A binder at this site on a putative transcriptional regulator from Idiomarinaceae faced a mixed chemical problem. Carboxylates and amides, which are costly to strip of water, lay among hydrophobic side chains on helices and loops. All structures and binding effects described here were computed rather than measured.

Target sequence: MQNAISICKAFGDETRMQIMLMLFSAEELCVCELTAALDLSQPKISRHINILRGANLVESERRGQWMFYRIASSAPAWVDALLQSEQTQFGPALMRANERLSGMASRPSCC

Starting nanobody: EVQLVESGGGLVQAGGSLRLSCVASGIITRINAMAWYRQPPGNERDWVATIRRSKTTYADSVKGRFTVSRDNAKNTLYLQMNSLEPEDTATYYCWDGFYQIWGQGTLVTVSS

In silico complex, binder last:
């Protein structure tokens, strides 16, 4: 039960919930994409990412000079079910994030 | 702008099969989580299946009968539906999680 508590604490932040929903809907995102999409500073995004990684919700992969993030393959099935349930319902905030991210359509691959 | 267009719906007898397609048009800059939903007549839209990277997940009501797949070269998402039953009758919608958009839907009618 302590692992579930740690996961719920990690979700107990609006920014971290938004990061998880964006990673769920996109296969992977780099820090620059999350920064642009959520209109937050890179240090703030990195801090939230570290909290999510500490809860084993997010994993990373380096490609060139960039780090890519995705929902951890080890994340429990109920986390996946929660995100599936919410992926169409987190409306206005995700739409704004999507607009900012789409404005990066010709952005480098972050590699 | 990215648009999703579903096709492959139609009338089929119980026990039959259909394959639905969802073609994404426009400039696609990355591979995204995509999903199938269905809306039975007079009811709300229900989740059917999601594909993320190489991971697929299914609603319990369709496990073992439906298979989601995609062809990234064609920007096309597929839903193979086998062993169809009348309760599978619905309008099927494609959804893209990155662009937060729905397709227009394709009707599947399963007759007994």
């Amino acid at each position: 039960m302590q692992n579930a508590i740690s996961i719920c604490k990690a979700f107990g932040d609006e920014t971290r919930m938004q990061i998880m929903l964006m990673l769920f809907s996109a296969e992977e995102l780099c820090v620059c994409e999350l920064t642009a999409a959520l209109d937050l500073s890179q240090p703030k995004i990195s801090r939230h990412i570290n909290i999510l990684r500490g809860a084993n919700l997010v994993e990373s992969e380096r490609r060139g000079q960039w780090m890519f993030y995705r929902i951890a393959s080890s994340a429990p099935a109920w986390v996946d079910a929660l995100l599936q349930s919410e992926q169409t319902q987190f409306g206005p905030a995700l739409m704004r994030a999507n607009e900012r991210l789409s404005g990066m359509a010709s952005r480098p691959s972050c590699c | 702008e990215v648009q999703l267009v579903e096709s492959g719906g139609g009338l089929v007898q119980a026990g039959g099969s259909l394959r639905l397609s969802c073609v994404a048009s426009g400039i696609i800059t990355r591979i995204n989580a995509m999903a199938w939903y269905r809306q039975p007549p007079g009811n709300e839209r229900d989740w059917v299946a999601t594909i993320r990277r190489s991971k697929t997940t299914y609603a319990d009501s369709v496990k073992g009968r439906f298979t989601v797949s995609r062809d990234n070269a064609k920007n096309t998402l597929y839903l193979q539906m086998n062993s169809l039953e009348p309760e599978d009758t619905a309008t099927y919608y494609c959804w893209d999680g990155f662009y937060q958009i729905w397709g227009q839907g394709t009707l599947v009618t399963v007759s007994s």

Numbering is sequential along each chain, not by an antibody scheme. Initially, the binder's CDR1 loop met target S25, E28 and E33, CDR2 met target F24, E27 and D80, and CDR3 lay along target residues from Q87 to L101. Each round modified the best design so far and was judged against it.

## Round 1: positions 55 and 97

In K55→R + G97→V, the original lysine formed a salt bridge with target D80, and the glycine grazed target S25. The predicted effect was strongly positive, and both changes were kept. Arginine retained the bridge and hydrogen-bonded to the backbone of target S73 and A75, while valine packed against target F24, S25 and Q87. Either the added bonds or the fuller packing could have been responsible.

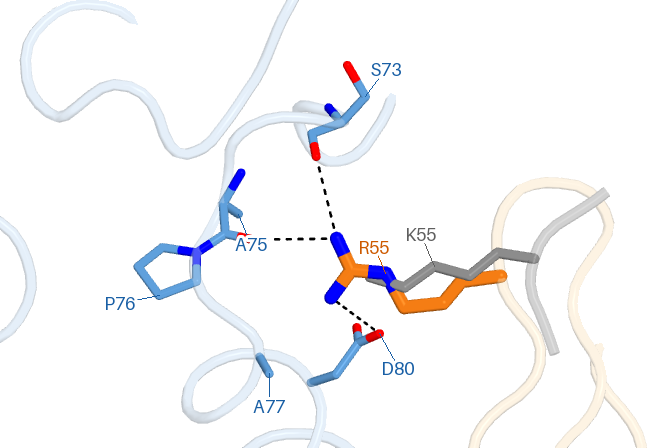
K55→R beside target S73, A75 and D80, with the old side chain gray, the new orange and target residues blue. Only one of the repeated predictions is pictured each time, with dashes for its possible hydrogen bonds; the text counts only contacts that most of the models share.

## Round 2: positions 54 and 97

S54→G + V97→I replaced a serine skimming target E27 and the valine against target F24, S25 and Q87. The variant was a far poorer predicted binder, with no reliable placement. Isoleucine may have been too bulky, or glycine may have loosened CDR2.

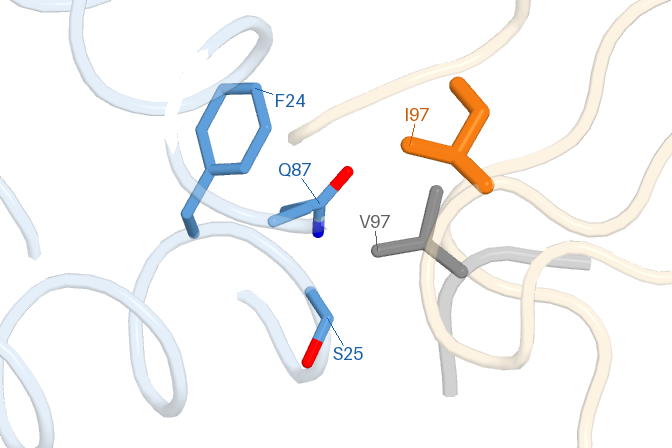
V97→I near target F24, S25 and Q87.

## Round 3: positions 50 and 52

Before T50→V + R52→L, threonine hydrogen-bonded to target Q84, and arginine lay against target F24 while pairing with D80. The changes were predicted to be very harmful. No dependable complex emerged, perhaps because hydrocarbon side chains could supply neither polar bond.

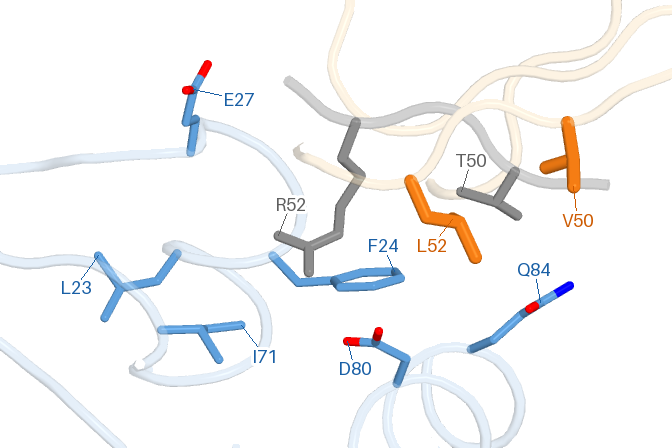
T50→V + R52→L with target F24, D80 and Q84.

## Round 4: positions 32 and 56

N32→T + T56→E altered an asparagine brushing target S25 and E27 and a threonine without a steady partner. The pair was predicted to be beneficial and was retained. Neither position gained contacts, so the cause was unclear, although binder R30, R52 and R53 added packing against target A26, I71 and R70, respectively.

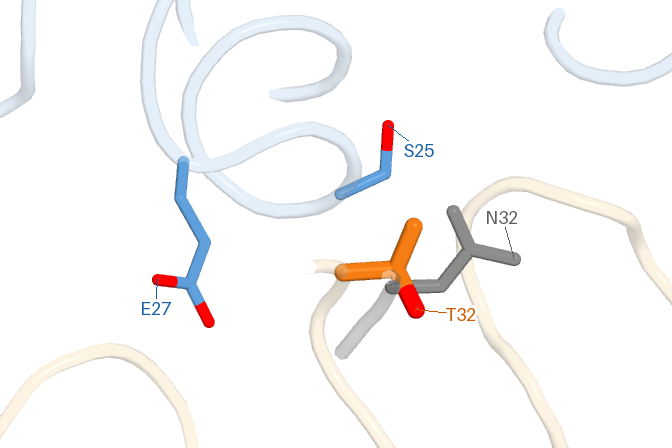
N32→T beside target S25 and E27.

## Round 5: positions 55 and 98

R55→K + F98→Y exchanged the arginine bonded to target S73, A75 and D80 and the ring against target S25, A26, N98 and L101. The predicted effect was strongly negative, and the binding mode was uncertain. Lysine offers fewer hydrogen-bond donors, and the tyrosine hydroxyl may have fitted poorly.

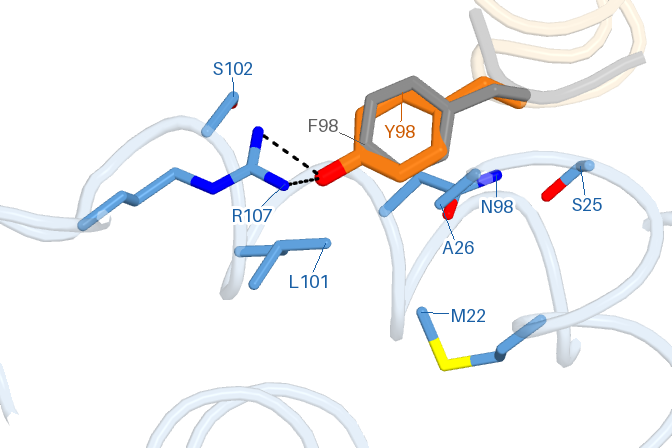
F98→Y among target S25, A26, N98 and L101.

## Round 6: positions 30 and 95

R30→Q + W95→I replaced an arginine touching target A26 and pairing with E33, and a tryptophan hydrogen-bonded to target Q87. This was predicted to be highly deleterious. The binder could not be placed reliably, plausibly because both the charge and the indole donor were gone.

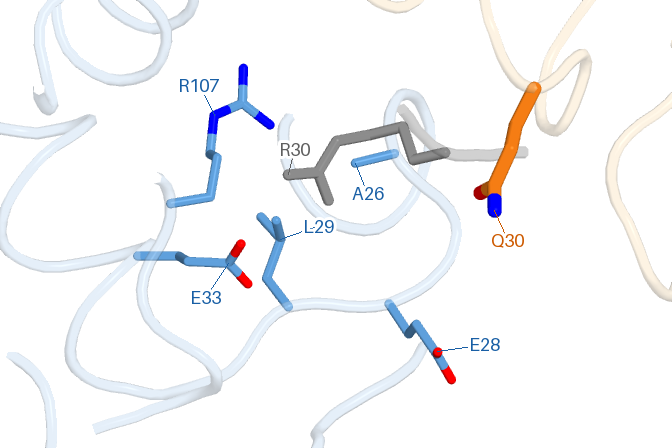
R30→Q, overlaid on the earlier pose, near target A26 and E33.

## Round 7: positions 30 and 53

R30→N + R53→V removed that same arginine and another lying against target E27 and R70. The result was a much poorer predicted binder. Valine still met target E27, but asparagine only grazed target R107. Losing the salt bridge to target E33, and that between binder R70 and target E27, probably contributed.

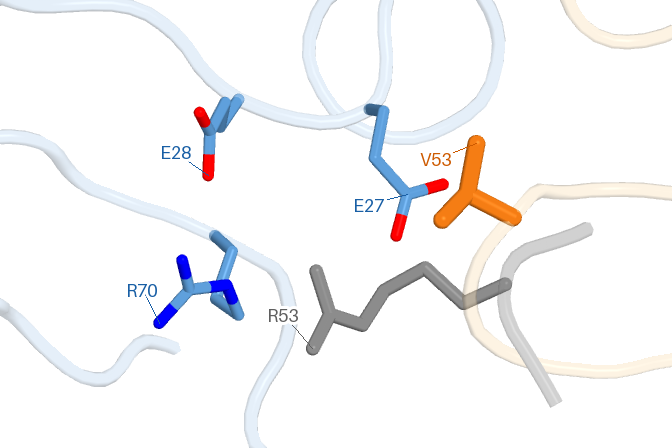
R53→V beside target E27, E28 and R70.

## Round 8: positions 32 and 97

In T32→N + V97→A, the outgoing threonine skimmed target S25 and E27, and the valine contacted target F24, S25 and Q87. The pair was predicted to be very harmful. Asparagine remained peripheral, while alanine reached only target S25, and binder Y37 and W95 lost their bonds to target Q87. Alanine probably underfilled the space.

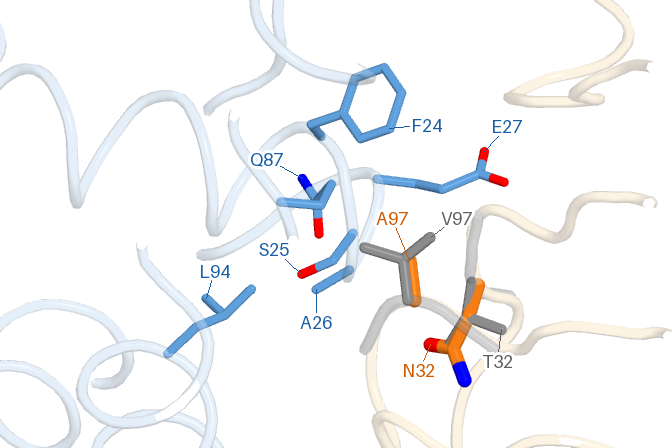
T32→N + V97→A with target F24, S25, E27 and Q87.

## Round 9: positions 53 and 99

R53→I + Y99→G changed the arginine against target E27 and R70 and a tyrosine scarcely reaching target N98. A large negative effect was predicted, without a trustworthy structure. A branched side chain may have suited position 53 poorly, as in round 7, or glycine may have made CDR3 too flexible.

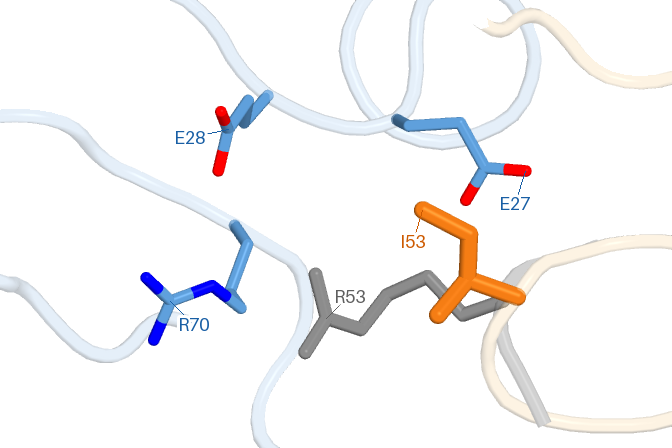
R53→I near target E27, E28 and R70.

## Round 10: positions 30 and 98

R30→D + F98→Q replaced the partner of target E33 and the ring between target A26 and L101. The changes were predicted to be severely deleterious, leaving the pose unresolved. Aspartate would plausibly have repelled target E33.

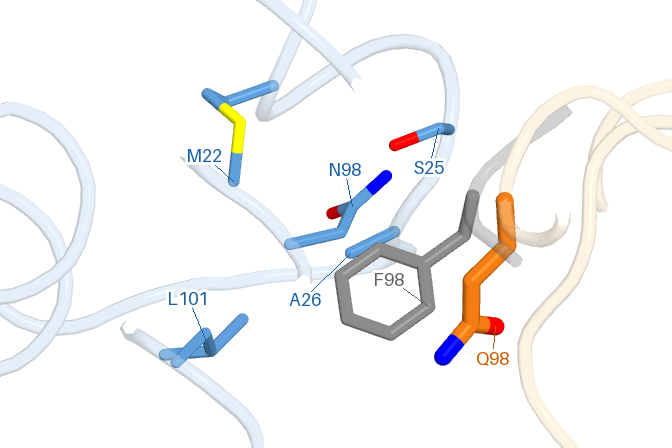
F98→Q among target A26, N98 and L101.

## Round 11: positions 31 and 57

I31→N + T57→I involved two marginal contacts, isoleucine with target A26 and E27 and threonine with target D80. The variant was a better predicted binder and became the best design so far. Asparagine stayed marginal, whereas the new isoleucine packed against target D80 and Q84, presumably using their side-chain carbons as a nonpolar surface.

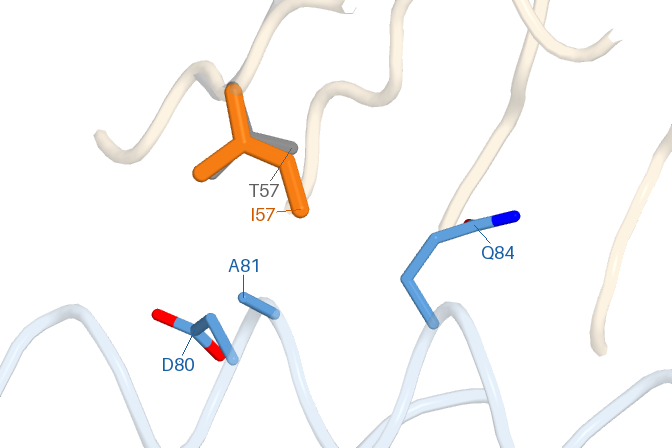
T57→I beside target D80, A81 and Q84.

## Round 12: positions 55 and 98

R55→G + F98→V shortened the arginine bonded to target S73, A75 and D80 and the phenylalanine contacting target S25, A26, N98 and L101. The predicted effect was sharply negative, and no convincing complex formed. Lost bonds to target D80, a looser loop or ill-fitting valine could each have contributed.

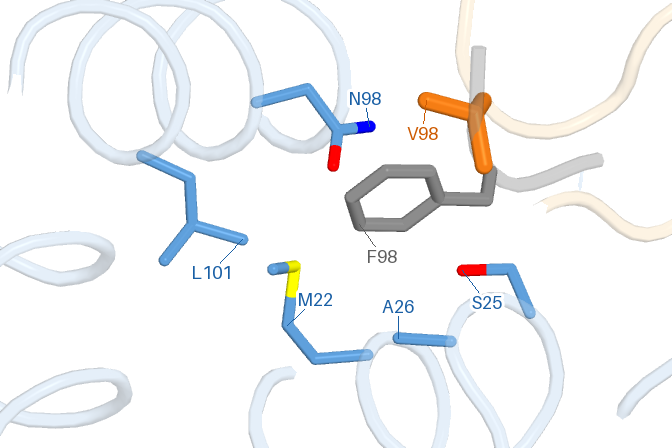
F98→V near target S25, A26, N98 and L101.

## Round 13: positions 31 and 100

Before N31→Y + Q100→G, asparagine brushed target S25 to E27, and glutamine rested on target L94 and M95. The pair was predicted to be harmful. Tyrosine made little contact and glycine no steady contact, while binder Y37 and W95 lost their bonds to target Q87, suggesting that glutamine had helped seat CDR3.

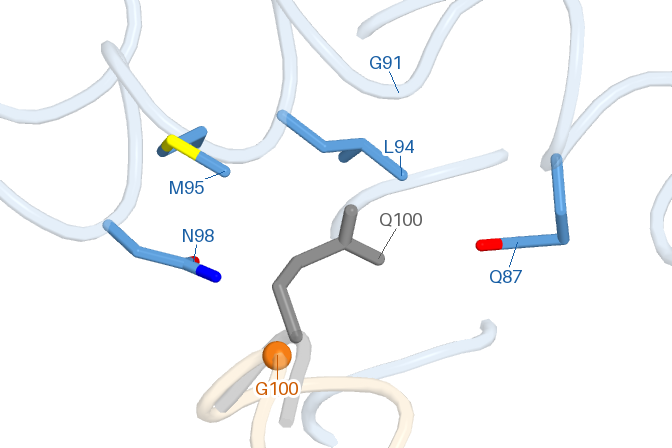
Q100→G with target Q87, L94 and M95.

## Round 14: positions 55 and 98

R55→S + F98→S again replaced the arginine at target D80 and the ring between target A26 and L101. This was predicted to be roughly neutral and was not adopted. Binder S55 hydrogen-bonded to target D80, and binder S98 made a backbone hydrogen bond with target N98. New salt bridges from binder R52 and R53 to target E27 and E28 may have offset the losses, which included the bridge to target E33.

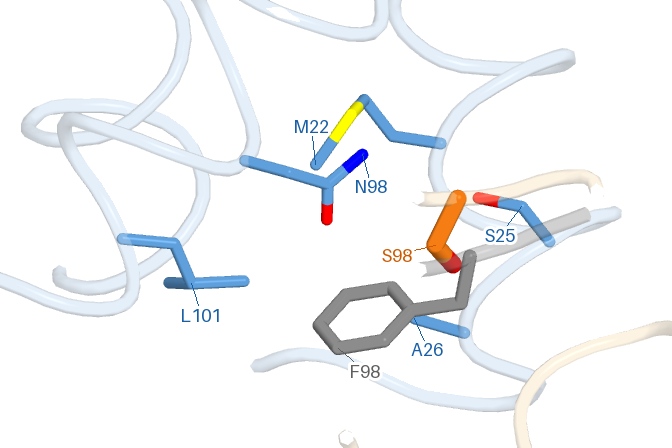
F98→S among target A26, N98 and L101.

## Round 15: positions 31 and 50

N31→R + T50→D altered the asparagine skimming target S25 to E27 and the threonine touching target F24 and bonding to Q84. It gave a far poorer predicted binder with no settled orientation. Burying a carboxylate beside an aromatic ring was one likely cost.

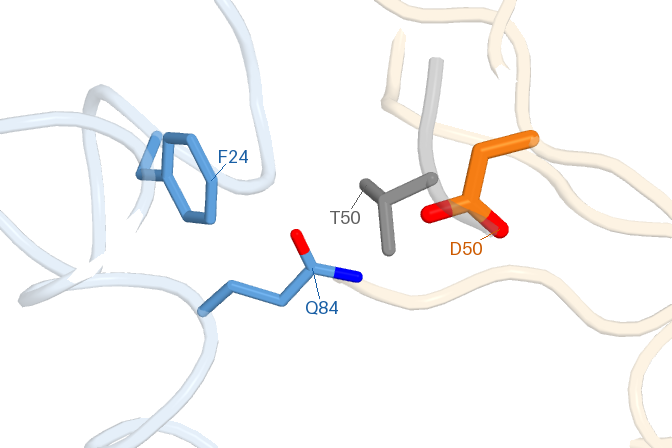
T50→D beside target F24 and Q84.

## Round 16: positions 31 and 57

N31→D + I57→T changed the same asparagine and the isoleucine against target D80 and Q84. The predicted effect was negative. Aspartate remained peripheral and threonine only grazed target D80, supporting a packing role for isoleucine, although an acid near target E27 might also have hurt.

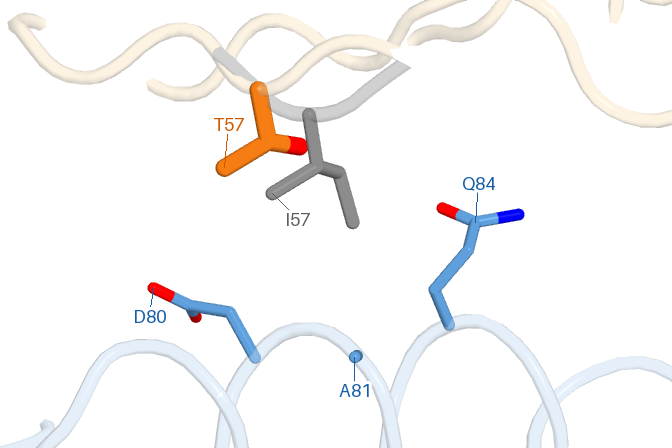
I57→T near target D80, A81 and Q84.

## Round 17: positions 30 and 98

R30→Y + F98→L replaced the arginine at target A26, E28 and E33 and the ring at target S25, A26, N98 and L101. The pair was predicted to be essentially harmless but offered no gain and was set aside. Leucine retained only target S25 and A26. Tyrosine apparently compensated, hydrogen-bonding to target E33 and packing against target A26, L29 and L101.

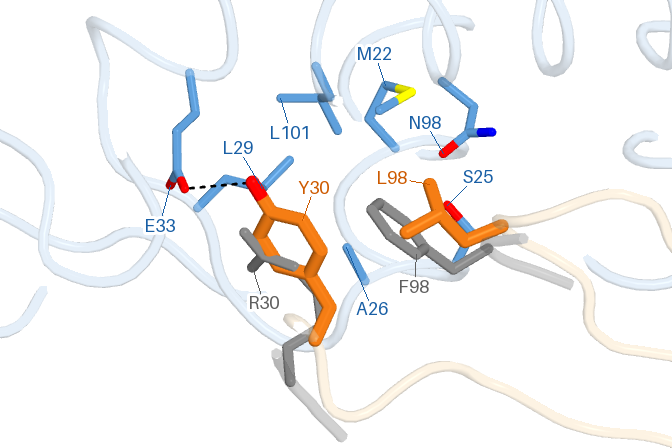
R30→Y + F98→L with target A26, L29, E33 and L101.

## Round 18: positions 52 and 55

R52→N + R55→E removed both arginines paired with target D80, the first also touching target F24 and I71. This was predicted to be strongly deleterious. No reliable pose remained, plausibly because attraction to target D80 had become repulsion.

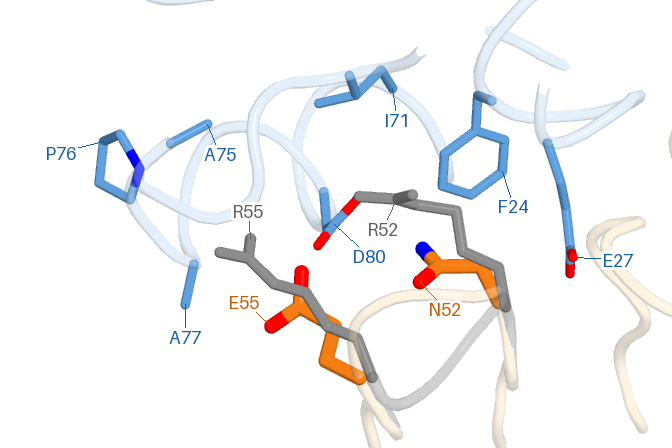
R52→N + R55→E, overlaid on the earlier pose, near target F24, I71 and D80.

## What the predictions favored

The best design overall came from round 11. It carried I31→N + N32→T + K55→R + T56→E + T57→I + G97→V and was a far better predicted binder than the start, with a confidently modelled interface.

Final sequence: EVQLVESGGGLVQAGGSLRLSCVASGIITRNTAMAWYRQPPGNERDWVATIRRSREIYADSVKGRFTVSRDNAKNTLYLQMNSLEPEDTATYYCWDVFYQIWGQGTLVTVSS

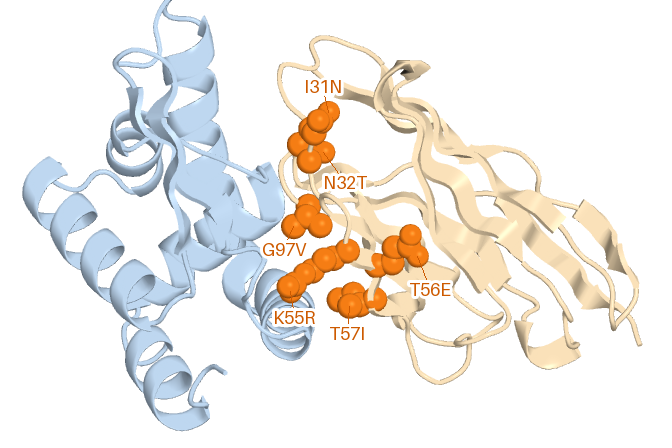
The final complex, with the target pale blue, the binder pale orange and changed side chains as orange spheres.

Because changes came in pairs, individual preferences remained inferences. The predictions favored hydrogen-bond donors, usually cationic, opposite the target's acids: binder R52 and R55 at D80, binder R70 at E27, and binder R30 at E33. They also favored well-fitted hydrophobic groups, with binder V97 against target F24 and S25, binder I57 against target D80 and Q84, and binder F98 against target A26 and L101. Binder Y37, T50 and W95 supplied neutral hydrogen bonds to target Q84 and Q87, while binder R53 covered target E27 and binder Q100 covered target L94 and M95.

Binder positions 30, 55 and 98 tolerated replacement when alternative contacts formed. The predictions disfavored designs with acids at binder positions 30, 50 or 55, branched hydrophobic residues at 53, a side chain larger or smaller than valine at 97, or new glycines in the contacting loops.